The binder covered a mostly helical surface of its target, a mitochondrial-like UMP-CMP kinase 2 from Macrosteles quadrilineatus. Aromatic and aliphatic side chains lay exposed along a short helical stretch, with charged residues around them. The binder, a 94-residue miniprotein, met this surface with its first and third helices and its N-terminal loop.

Target sequence: MVSILQVWQDATVQFPNAKVMRSLFINKCFSSPTVWDNRFADRNRQPFINIESNSPKTRDKVAKALAARIKGQFVENPPKCLLPAWYIYRSPQHELHRVYYALGLYGMSHAVKVHWVKRPVVMTGYWFDRTTTTLADLFEDSPLPPEASSVYMFPKDLMKPDLTIFLDMGELAVEELEDPNISDEKPAGWVSRYTNIFRTFPTQLKIQSYTWSGESAENVTESLLQMIQSQLGRSLEQLTEIK

Starting binder sequence: SVFDYDDEEEKKYVKPIMKEMDKIMNKVFKKLEELKKDPELRKKMIKELEKFRDEAIKIVKELAKEGKISDENAEKLLIIIKGLVLILIALKNQ

Structure prediction before any mutation:
Amino acid sequence: MVSILQVWQDATVQFPNAKVMRSLFINKCFSSPTVWDNRFADRNRQPFINIESNSPKTRDKVAKALAARIKGQFVENPPKCLLPAWYIYRSPQHELHRVYYALGLYGMSHAVKVHWVKRPVVMTGYWFDRTTTTLADLFEDSPLPPEASSVYMFPKDLMKPDLTIFLDMGELAVEELEDPNISDEKPAGWVSRYTNIFRTFPTQLKIQSYTWSGESAENVTESLLQMIQSQLGRSLEQLTEIK
Amino acid sequence: SVFDYDDEEEKKYVKPIMKEMDKIMNKVFKKLEELKKDPELRKKMIKELEKFRDEAIKIVKELAKEGKISDENAEKLLIIIKGLVLILIALKNQ
């Protein structure tokens, strides 16, 4: 989404009603110093792991459990630095809703740099989720941008995860999000669009997929923990080592 | 969703606080143009929000102490409650 990148560059300047989020971003999201420099080669830091799902509820439950298992830091969107303004921008109908969560990506990216010198970071609601959500919302009745479009390219100014896992929850995701009894339900077919869009990202981004087969959240968590160890070439002992 | 509550008991305590925030913020938005133009009305509304904030903070801290909401959700709720005054600060910029 080329428009998302442009919105990030213009948001705090062109939208006067964005002043609260701009003030928080400038003053709070970078207040913790990073210790990232040449002394912290990749072997001297812990991994950055991104967990996403078509079921945000299950995603966050599993990601928090994973973070606990590896003594890592859980990070989500909006990051804490932007939470004071959450009530202003939380509605998808607010004109700056998408800008708020896009700005959150930069706060989340900074949080990686702060924490990963000591412990793993497990993150949900990051760039892949925000991009896929936006595309699923905007292209209900029109074709998606072609696979070659820059909207699928990971931005150069965000920290890239060492591992990204997409957890496909199947009908649980439909039940969670397309339930006509909830006030913010997604329209029919939205989960299918979200899932298909997530499969459109370039293969060089090496997004790993996990398909739910009816197992408990605890078993999903254990399976993802094994996948993390295998994909990163690290034992649980190595992941829990505080640097 | 910002709050991670699957437990019906925790949801039971968070929802009423959110509803009270909705009521105050609806009042602010209904009077938005008046609040932009009238510094005395703006000061009165800030005082009302500060009173709500102080009472809500007390309730949230007590619920967390009693184990009725998690420490994580209490922290998030406190941050959001304290942020309500920022809405009126945004009105001052014209």
């Amino acid at each position: 989404m080329v428009s998302i990148l442009q919105v990030w560059q213009d948001a705090t300047v062109q939208f006067p009603n964005a002043k609260v989020m701009r003030s928080l971003f400038i003053n709070k999201c970078f207040s913790s110093p990073t210790v990232w420099d040449n002394r912290f080669a990749d072997r001297n830091r812990q991994p950055f792991i991104n967990i996403e799902s078509n079921s945000p509820k299950t995603r966050d439950k599993v990601a928090k459990a994973l973070a606990a298992r590896i003594k890592g830091q859980f990070v989500e969107n909006p990051p804490k630095c932007l939470l004071p303004a959450w009530y202003i921008y939380r509605s998808p109908q607010h004109e700056l809703h998408r800008v708020y969560y896009a700005l959150g990506l930069y706060g989340m990216s900074h949080a990686v740099k702060v924490h990963w010198v000591k412990r793993p970071v497990v993150m949900t609601g990051y760039w892949f989720d925000r991009t896929t959500t936006t595309l699923a919302d905007l292209f209900e009745d029109s074709p998606l941008p072609p696979e070659a479009s820059s909207v699928y390219m990971f931005p150069k100014d965000l920290m890239k995860p060492d591992l990204t896992i997409f957890l496909d929850m199947g009908e649980l995701a439909v039940e969670e999000l397309e339930d006509p009894n909830i006030s913010d339900e997604k329209p029919a077919g939205w989960v299918s669009r979200y899932t298909n869009i997530f499969r459109t990202f370039p293969t060089q981004l090496k997004i790993q997929s996990y398909t739910w087969s009816g197992e408990s959240a605890e078993n999903v968590t254990e399976s993802l923990l094994q996948m993390i160890q295998s994909q990163l070439g690290r034992s649980l002992e190595q992941l829990t080592e505080i640097k | 969703s910002v709050f991670d509550y699957d437990d019906e008991e925790e949801k039971k305590y968070v929802k009423p606080i959110m509803k009270e925030m909705d009521k105050i913020m609806n009042k602010v938005f209904k009077k938005l143009e008046e609040l932009k133009k009238d510094p005395e009305l703006r000061k009165k509304m800030i005082k009302e929000l500060e009173k709500f904030r102080d009472e809500a903070i007390k309730i949230v801290k007590e619920l967390a102490k009693e184990g009725k909401i998690s420490d994580e959700n209490a922290e998030k709720l406190l941050i959001i409650i304290k942020g309500l005054v920022l809405i009126l600060i945004a009105l001052k910029n014209q």

All structures and binding effects described here came from computational prediction, not laboratory measurement. Each trial made one or two swaps in the working design, meaning the best binder so far, and was compared with it.

## Trial 1: D22I and N93V

Asp22, in the binder's first helix, formed hydrogen bonds with target Tyr87 and a salt bridge with target Arg90. Binder Asn93, at the end of the third helix, only grazed target Lys19. Together, D22I and N93V had essentially no effect on predicted binding, and the working design stayed as it was.

Ile22 rested against target Tyr87, while Val93 made no lasting contact. Binder Leu84 moved from target Tyr87 to Ile88, and binder Ile87 picked up target Ala85. The new nonpolar contacts may have offset the lost polar bonds.

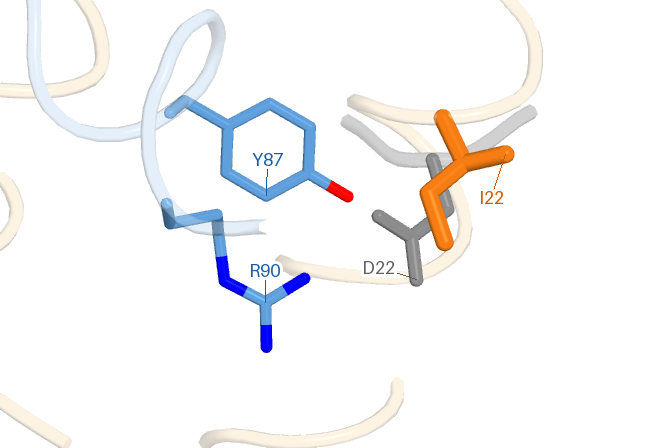
D22I beside target Tyr87 and Arg90, with the old side chain in gray, the new one in orange and target residues in blue. Here and below, any dashes link polar atoms that lie close in one sampled model; the text follows the consensus of the predictions, so the two can differ.

## Trial 2: D22E and K76L

D22E lengthened the acid that bonded to target Tyr87 and Arg90. K76L replaced a third-helix lysine that paired with target Glu76, leaned on target Leu83 and sat near the similarly charged target Lys64. In the prediction, the pair appeared to impair binding severely, and it was discarded.

The variant could not be placed reliably on the target. Leucine cannot form a salt bridge, and glutamate reaches farther than aspartate, so either swap could have been responsible.

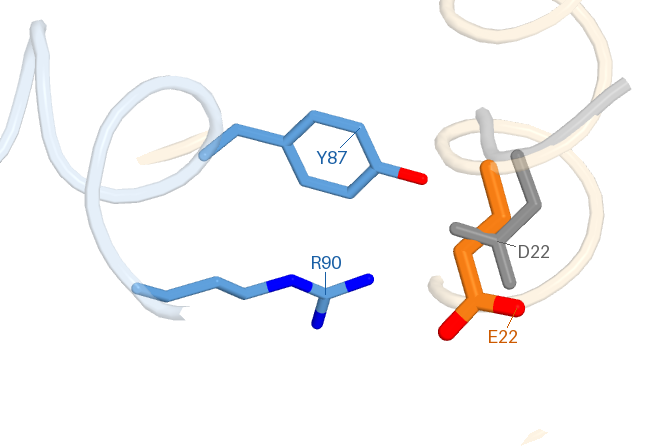
D22E near target Tyr87 and Arg90, with the variant laid onto the earlier design's pose.

## Trial 3: I80E and I87V

Both swaps fell in the binder's third helix, where Ile80 nestled against target Leu83, Trp86 and Tyr87, and Ile87 touched target Ile88. For I80E with I87V, the model expected binding to fall sharply, so neither was kept.

No dependable binding arrangement emerged. Burying a carboxylate among hydrophobic side chains costs it the water that stabilizes its charge. That made Glu80 the likelier cause, although the smaller Val87 may have contributed.

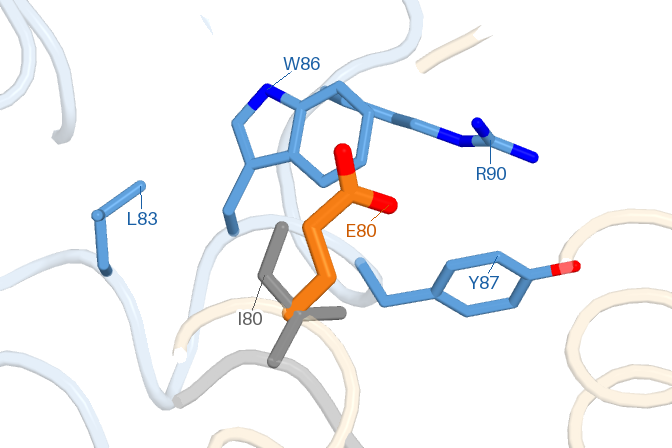
I80E among target Leu83, Trp86, Tyr87 and Arg90, with the variant superimposed on the earlier design's pose.

## Trial 4: M18L and M25E

In the binder's first helix, Met18 spanned target Trp86 and Tyr87, and Met25 also lay against Tyr87. After M18L and M25E, the binder was predicted to hold the target more loosely than the working design did, and both were dropped.

Leu18 still reached Trp86 but no longer Tyr87, while Glu25 stayed against Tyr87. Methionine is long and flexible enough to drape over aromatic rings. Shorter reach at one position, added charge at the other, or both could explain the decline.

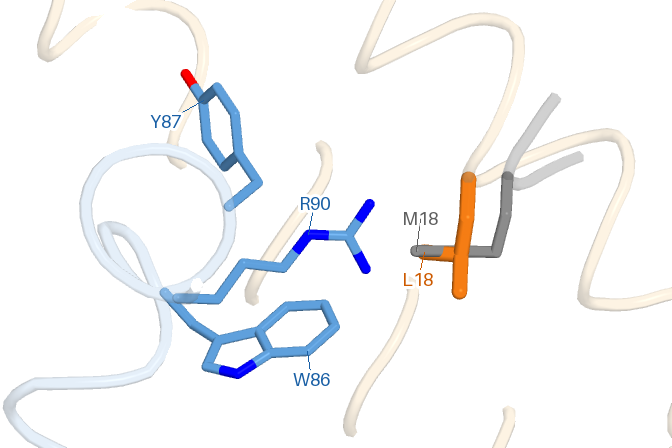
M18L beside target Trp86, Tyr87 and Arg90.

## Trial 5: M18V and I80Y

M18V shortened the binder side chain that bridged target Trp86 and Tyr87. I80Y enlarged the one that met those rings and target Leu83. Relative to the working design, the modelled variant probably bound far worse, and it was rejected.

Its position on the target was too uncertain to read contacts from. Valine may have left a gap and tyrosine may have crowded the site, but their effects could not be separated.

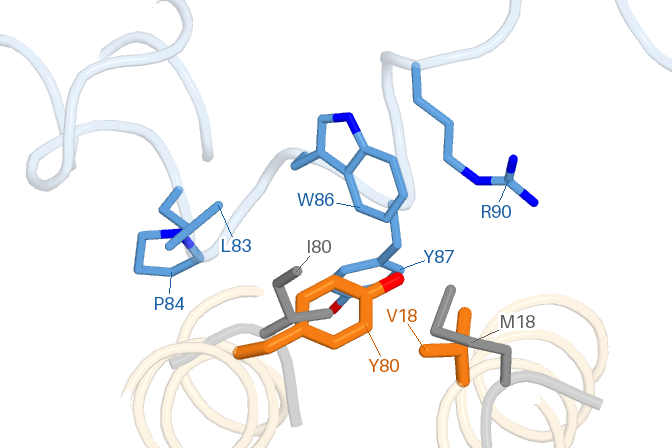
I80Y and M18V around target Leu83, Pro84, Trp86, Tyr87 and Arg90.

## Trial 6: I79L

Ile79, in the binder's third helix, lay against target Leu83 and Pro84. I79L improved predicted binding and entered the working design.

Leu79 kept both contacts and also reached target Lys80, while binder Glu72 switched its salt bridge from target Lys64 to Lys80. Leucine has the same atoms as isoleucine but branches farther from the backbone. That shape plausibly fitted better against the lysine's nonpolar stem, and leucine also tends to favor helices.

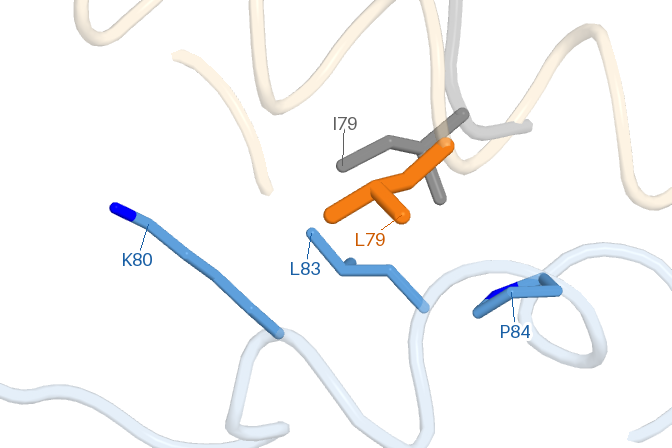
I79L next to target Lys80, Leu83 and Pro84.

## Trial 7: K15R

Lys15, in the binder's first helix, had no persistent contact with the target. K15R appeared to improve binding in the model and was carried forward alongside I79L.

Arg15 kept the positive charge and likewise found no regular partner on the target, so the contacts did not explain the gain.

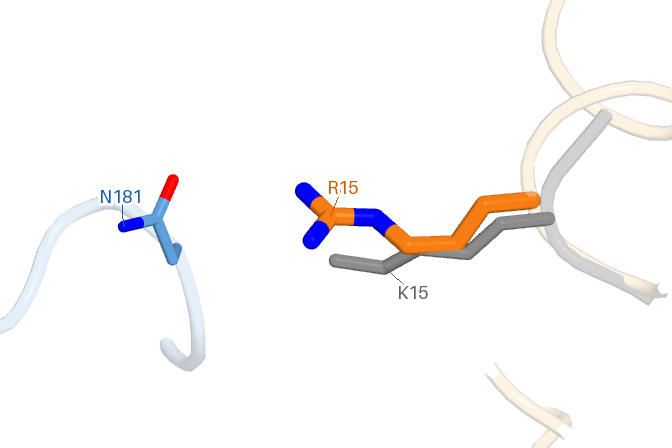
K15R shown with target Asn181.

## Trial 8: M21L

Met21, in the binder's first helix, pressed against target Tyr87. For M21L, the model expected binding to fall, and methionine was retained.

Leu21 still touched Tyr87, but the binder settled differently and its Leu84 lost contact with that ring. Leucine preserved the hydrophobic character, so its shorter, branched shape was the likely problem.

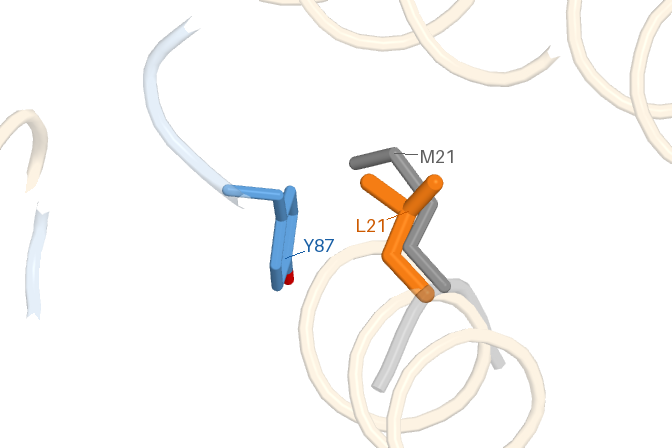
M21L beside target Tyr87.

## Trial 9: M18I

In the working design, binder Met18 now touched target Trp86 alone. After M18I, the binder's computed grip on the target was looser than the working design's, and the swap was set aside.

Ile18 made no sustained target contact, and the binder moved on the surface. As with the earlier leucine and valine variants, a branched side chain may have lacked methionine's reach. This time the loss could be assigned to position 18 itself.

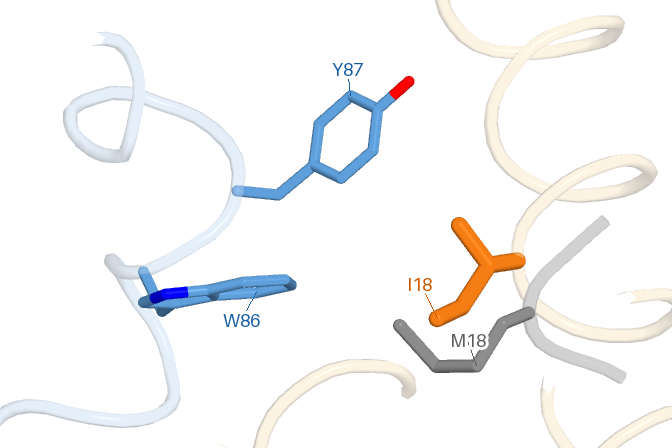
M18I near target Trp86 and Tyr87.

## Trial 10: D22Y and I80Y

These swaps put tyrosines in place of binder Asp22, which hydrogen-bonded to target Tyr87, and binder Ile80, which met target Leu83, Trp86 and Tyr87. Compared with the working design, the variant probably bound much worse, according to the prediction, and it was not adopted.

No trustworthy complex was found. Both variants containing I80Y had now fared badly, which suggested too little room for a ring there, though each carried another swap.

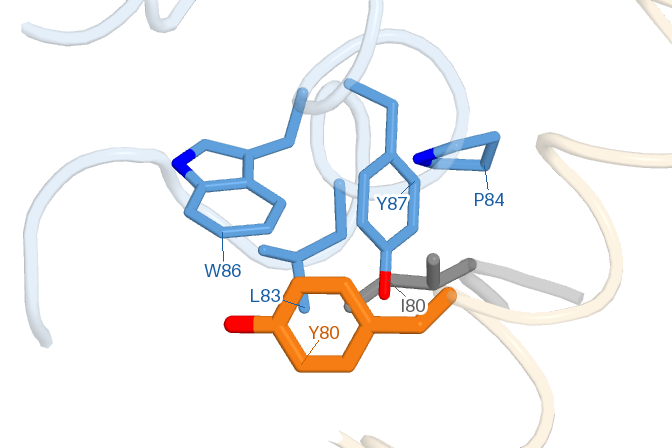
I80Y among target Leu83, Pro84, Trp86 and Tyr87.

## Trial 11: M21N

M21N put a small amide where binder Met21 rested on target Tyr87. The swap greatly weakened predicted binding and was discarded.

Asn21 did not keep hold of the target. Leucine had preserved the ring contact at a smaller cost, so this position seemed to need both nonpolar character and length, and asparagine supplied neither.

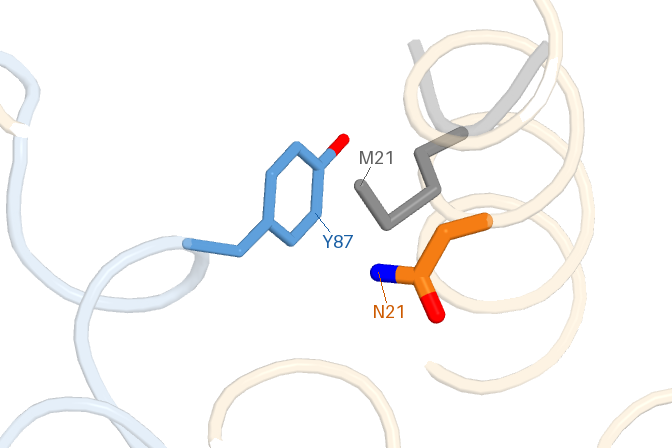
M21N near target Tyr87.

## Trial 12: L84W

Leu84, in the binder's third helix, was another neighbor of target Tyr87. L84W appeared to impair modelled binding heavily, so leucine stayed.

Despite its size, Trp84 only brushed Tyr87, and binder Leu79 came away from target Pro84. The rigid indole probably could not fit the space leucine had filled and disturbed the packing nearby.

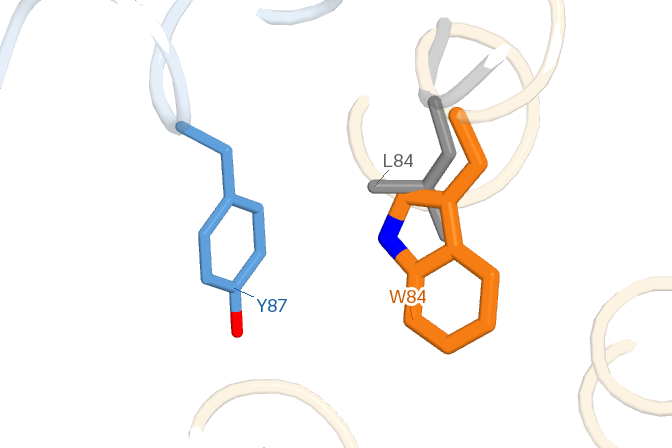
L84W beside target Tyr87.

## Trial 13: K76S

Binder Lys76 formed a salt bridge with target Glu76 and lay along target Leu83, though it also sat near the positive charge of target Lys64. For K76S, the model expected binding to drop, and the working design was unchanged.

Ser76 hydrogen-bonded to target Lys80 instead. Binder Phe3 gained contacts with target Trp212 and Ser216, and binder Tyr5 with target Lys57, while binder Leu84 left target Tyr87. The additions apparently did not repay the losses. Lysine offered both a charged tip and a long nonpolar stem, a combination that serine and the earlier leucine lacked.

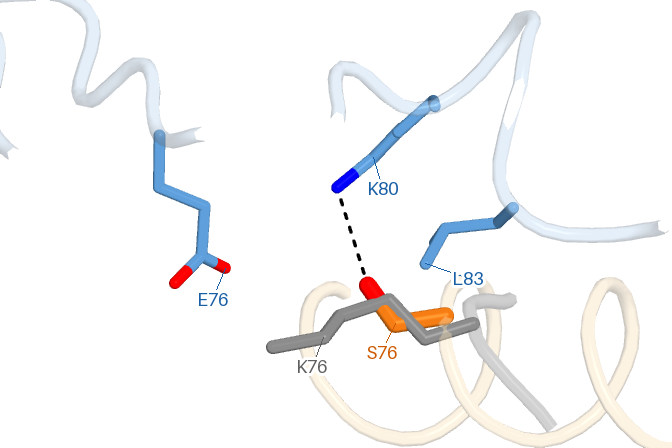
K76S near target Glu76, Lys80 and Leu83.

## Trial 14: M21L and I80P

M21L again altered the binder methionine on target Tyr87, and I80P replaced the isoleucine against target Leu83, Trp86 and Tyr87. After these swaps, the binder was expected to hold on far more loosely than the working design, and neither was kept.

The model could not settle on a convincing placement. M21L alone had cost less, so proline probably added much of the damage. It lacks the backbone hydrogen that helices use for bonding and may have distorted the third helix.

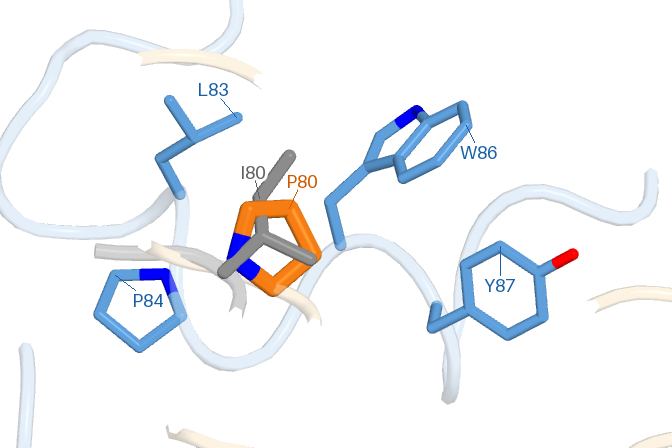
I80P among target Leu83, Pro84, Trp86 and Tyr87.

## Trial 15: G83Y and Q94N

Gly83, in the binder's third helix, lightly touched target Pro84, and the binder's terminal Gln94 skimmed target Asn17. Relative to the working design, G83Y with Q94N probably bound far worse in the model, and the pair was rejected.

Tyr83 lay against target Pro84 and Asn94 against target Pro16, but the binder repositioned. Its Phe3 gained target Trp86, its Asp22 gained a backbone hydrogen bond with target Tyr87, and its Glu72 returned from target Lys80 to Lys64. Meanwhile, binder Leu79 lost target Pro84 and binder Ile80 lost target Tyr87. Glycine may have allowed a close approach that tyrosine blocked, although Q94N was not tested separately.

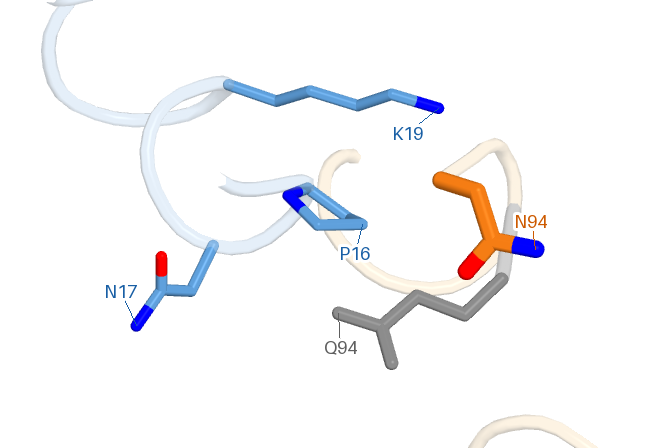
Q94N near target Pro16, Asn17 and Lys19.

## Trial 16: V2L and D4H

In the binder's N-terminal loop, Val2 touched target Leu83 and Trp86, while Asp4 made only glancing contact with target Lys64. V2L with D4H improved predicted binding, and both joined the working design.

Leu2 kept valine's contacts and extended to target Pro78. His4 lay against target Asp60, Lys64 and Glu76, forming a backbone hydrogen bond with Lys64 and a hydrogen bond with Glu76. Binder Lys76 also no longer sat close to target Lys64. Leucine's extra reach and histidine's compatibility with nearby acids could each have helped, but neither swap was isolated.

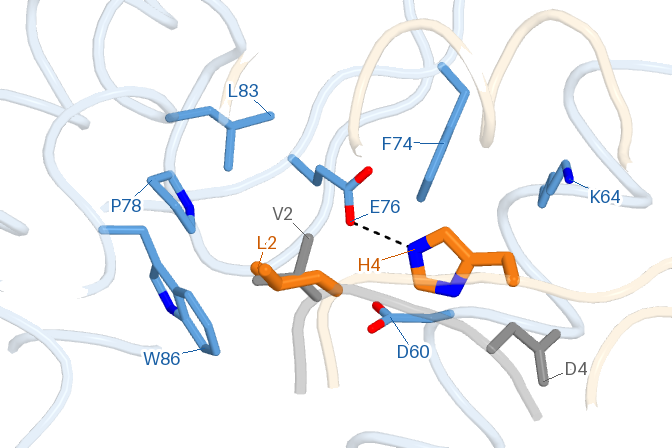
V2L and D4H beside target Asp60, Lys64, Phe74, Glu76, Pro78, Leu83 and Trp86.

## The final design

The best design overall combined V2L, D4H, K15R and I79L. It was predicted to bind far better than the starting binder, with a confidently modelled interface.

Final binder sequence: SLFHYDDEEEKKYVRPIMKEMDKIMNKVFKKLEELKKDPELRKKMIKELEKFRDEAIKIVKELAKEGKISDENAEKLLLIIKGLVLILIALKNQ

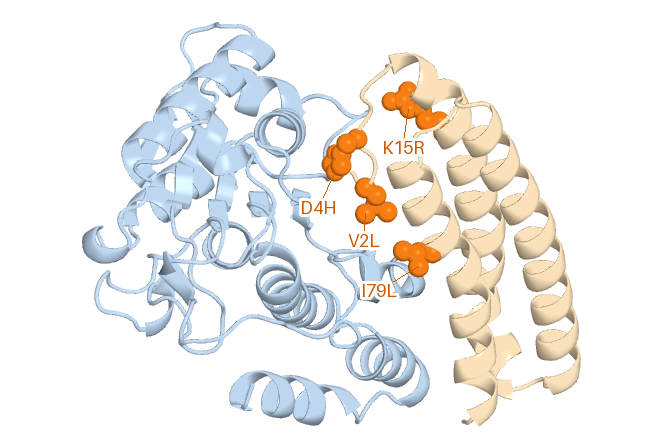
The whole final complex, with the target in pale blue, the binder in pale orange and the side chains that differ from the start as orange spheres.

## What this target wants

The predictions favored a close nonpolar fit around target Leu83, Pro84, Trp86 and Tyr87. On the binder, that meant flexible methionines at 18 and 21 and leucines at 79 and 84. Ile80, Met25 and the tiny Gly83 also seemed worth keeping, though they were changed only in paired swaps.

Around this patch, the model preferred binder Lys76 reaching target Glu76, and a loop with Leu2 against target Pro78 and His4 among target Asp60, Lys64 and Glu76. Binder Glu72 and Glu75 paired with target Lys80. Binder Asp22 bonded to target Tyr87 and Arg90, though one variant tolerated isoleucine there. Arg15 was favored for reasons the contacts did not reveal.

The predictions argued against shortening the binder's central methionines, placing charge or proline at position 80, and forcing large rings into positions 80, 83 or 84. New contacts elsewhere did not rescue variants that lost their fit around the target's hydrophobic patch.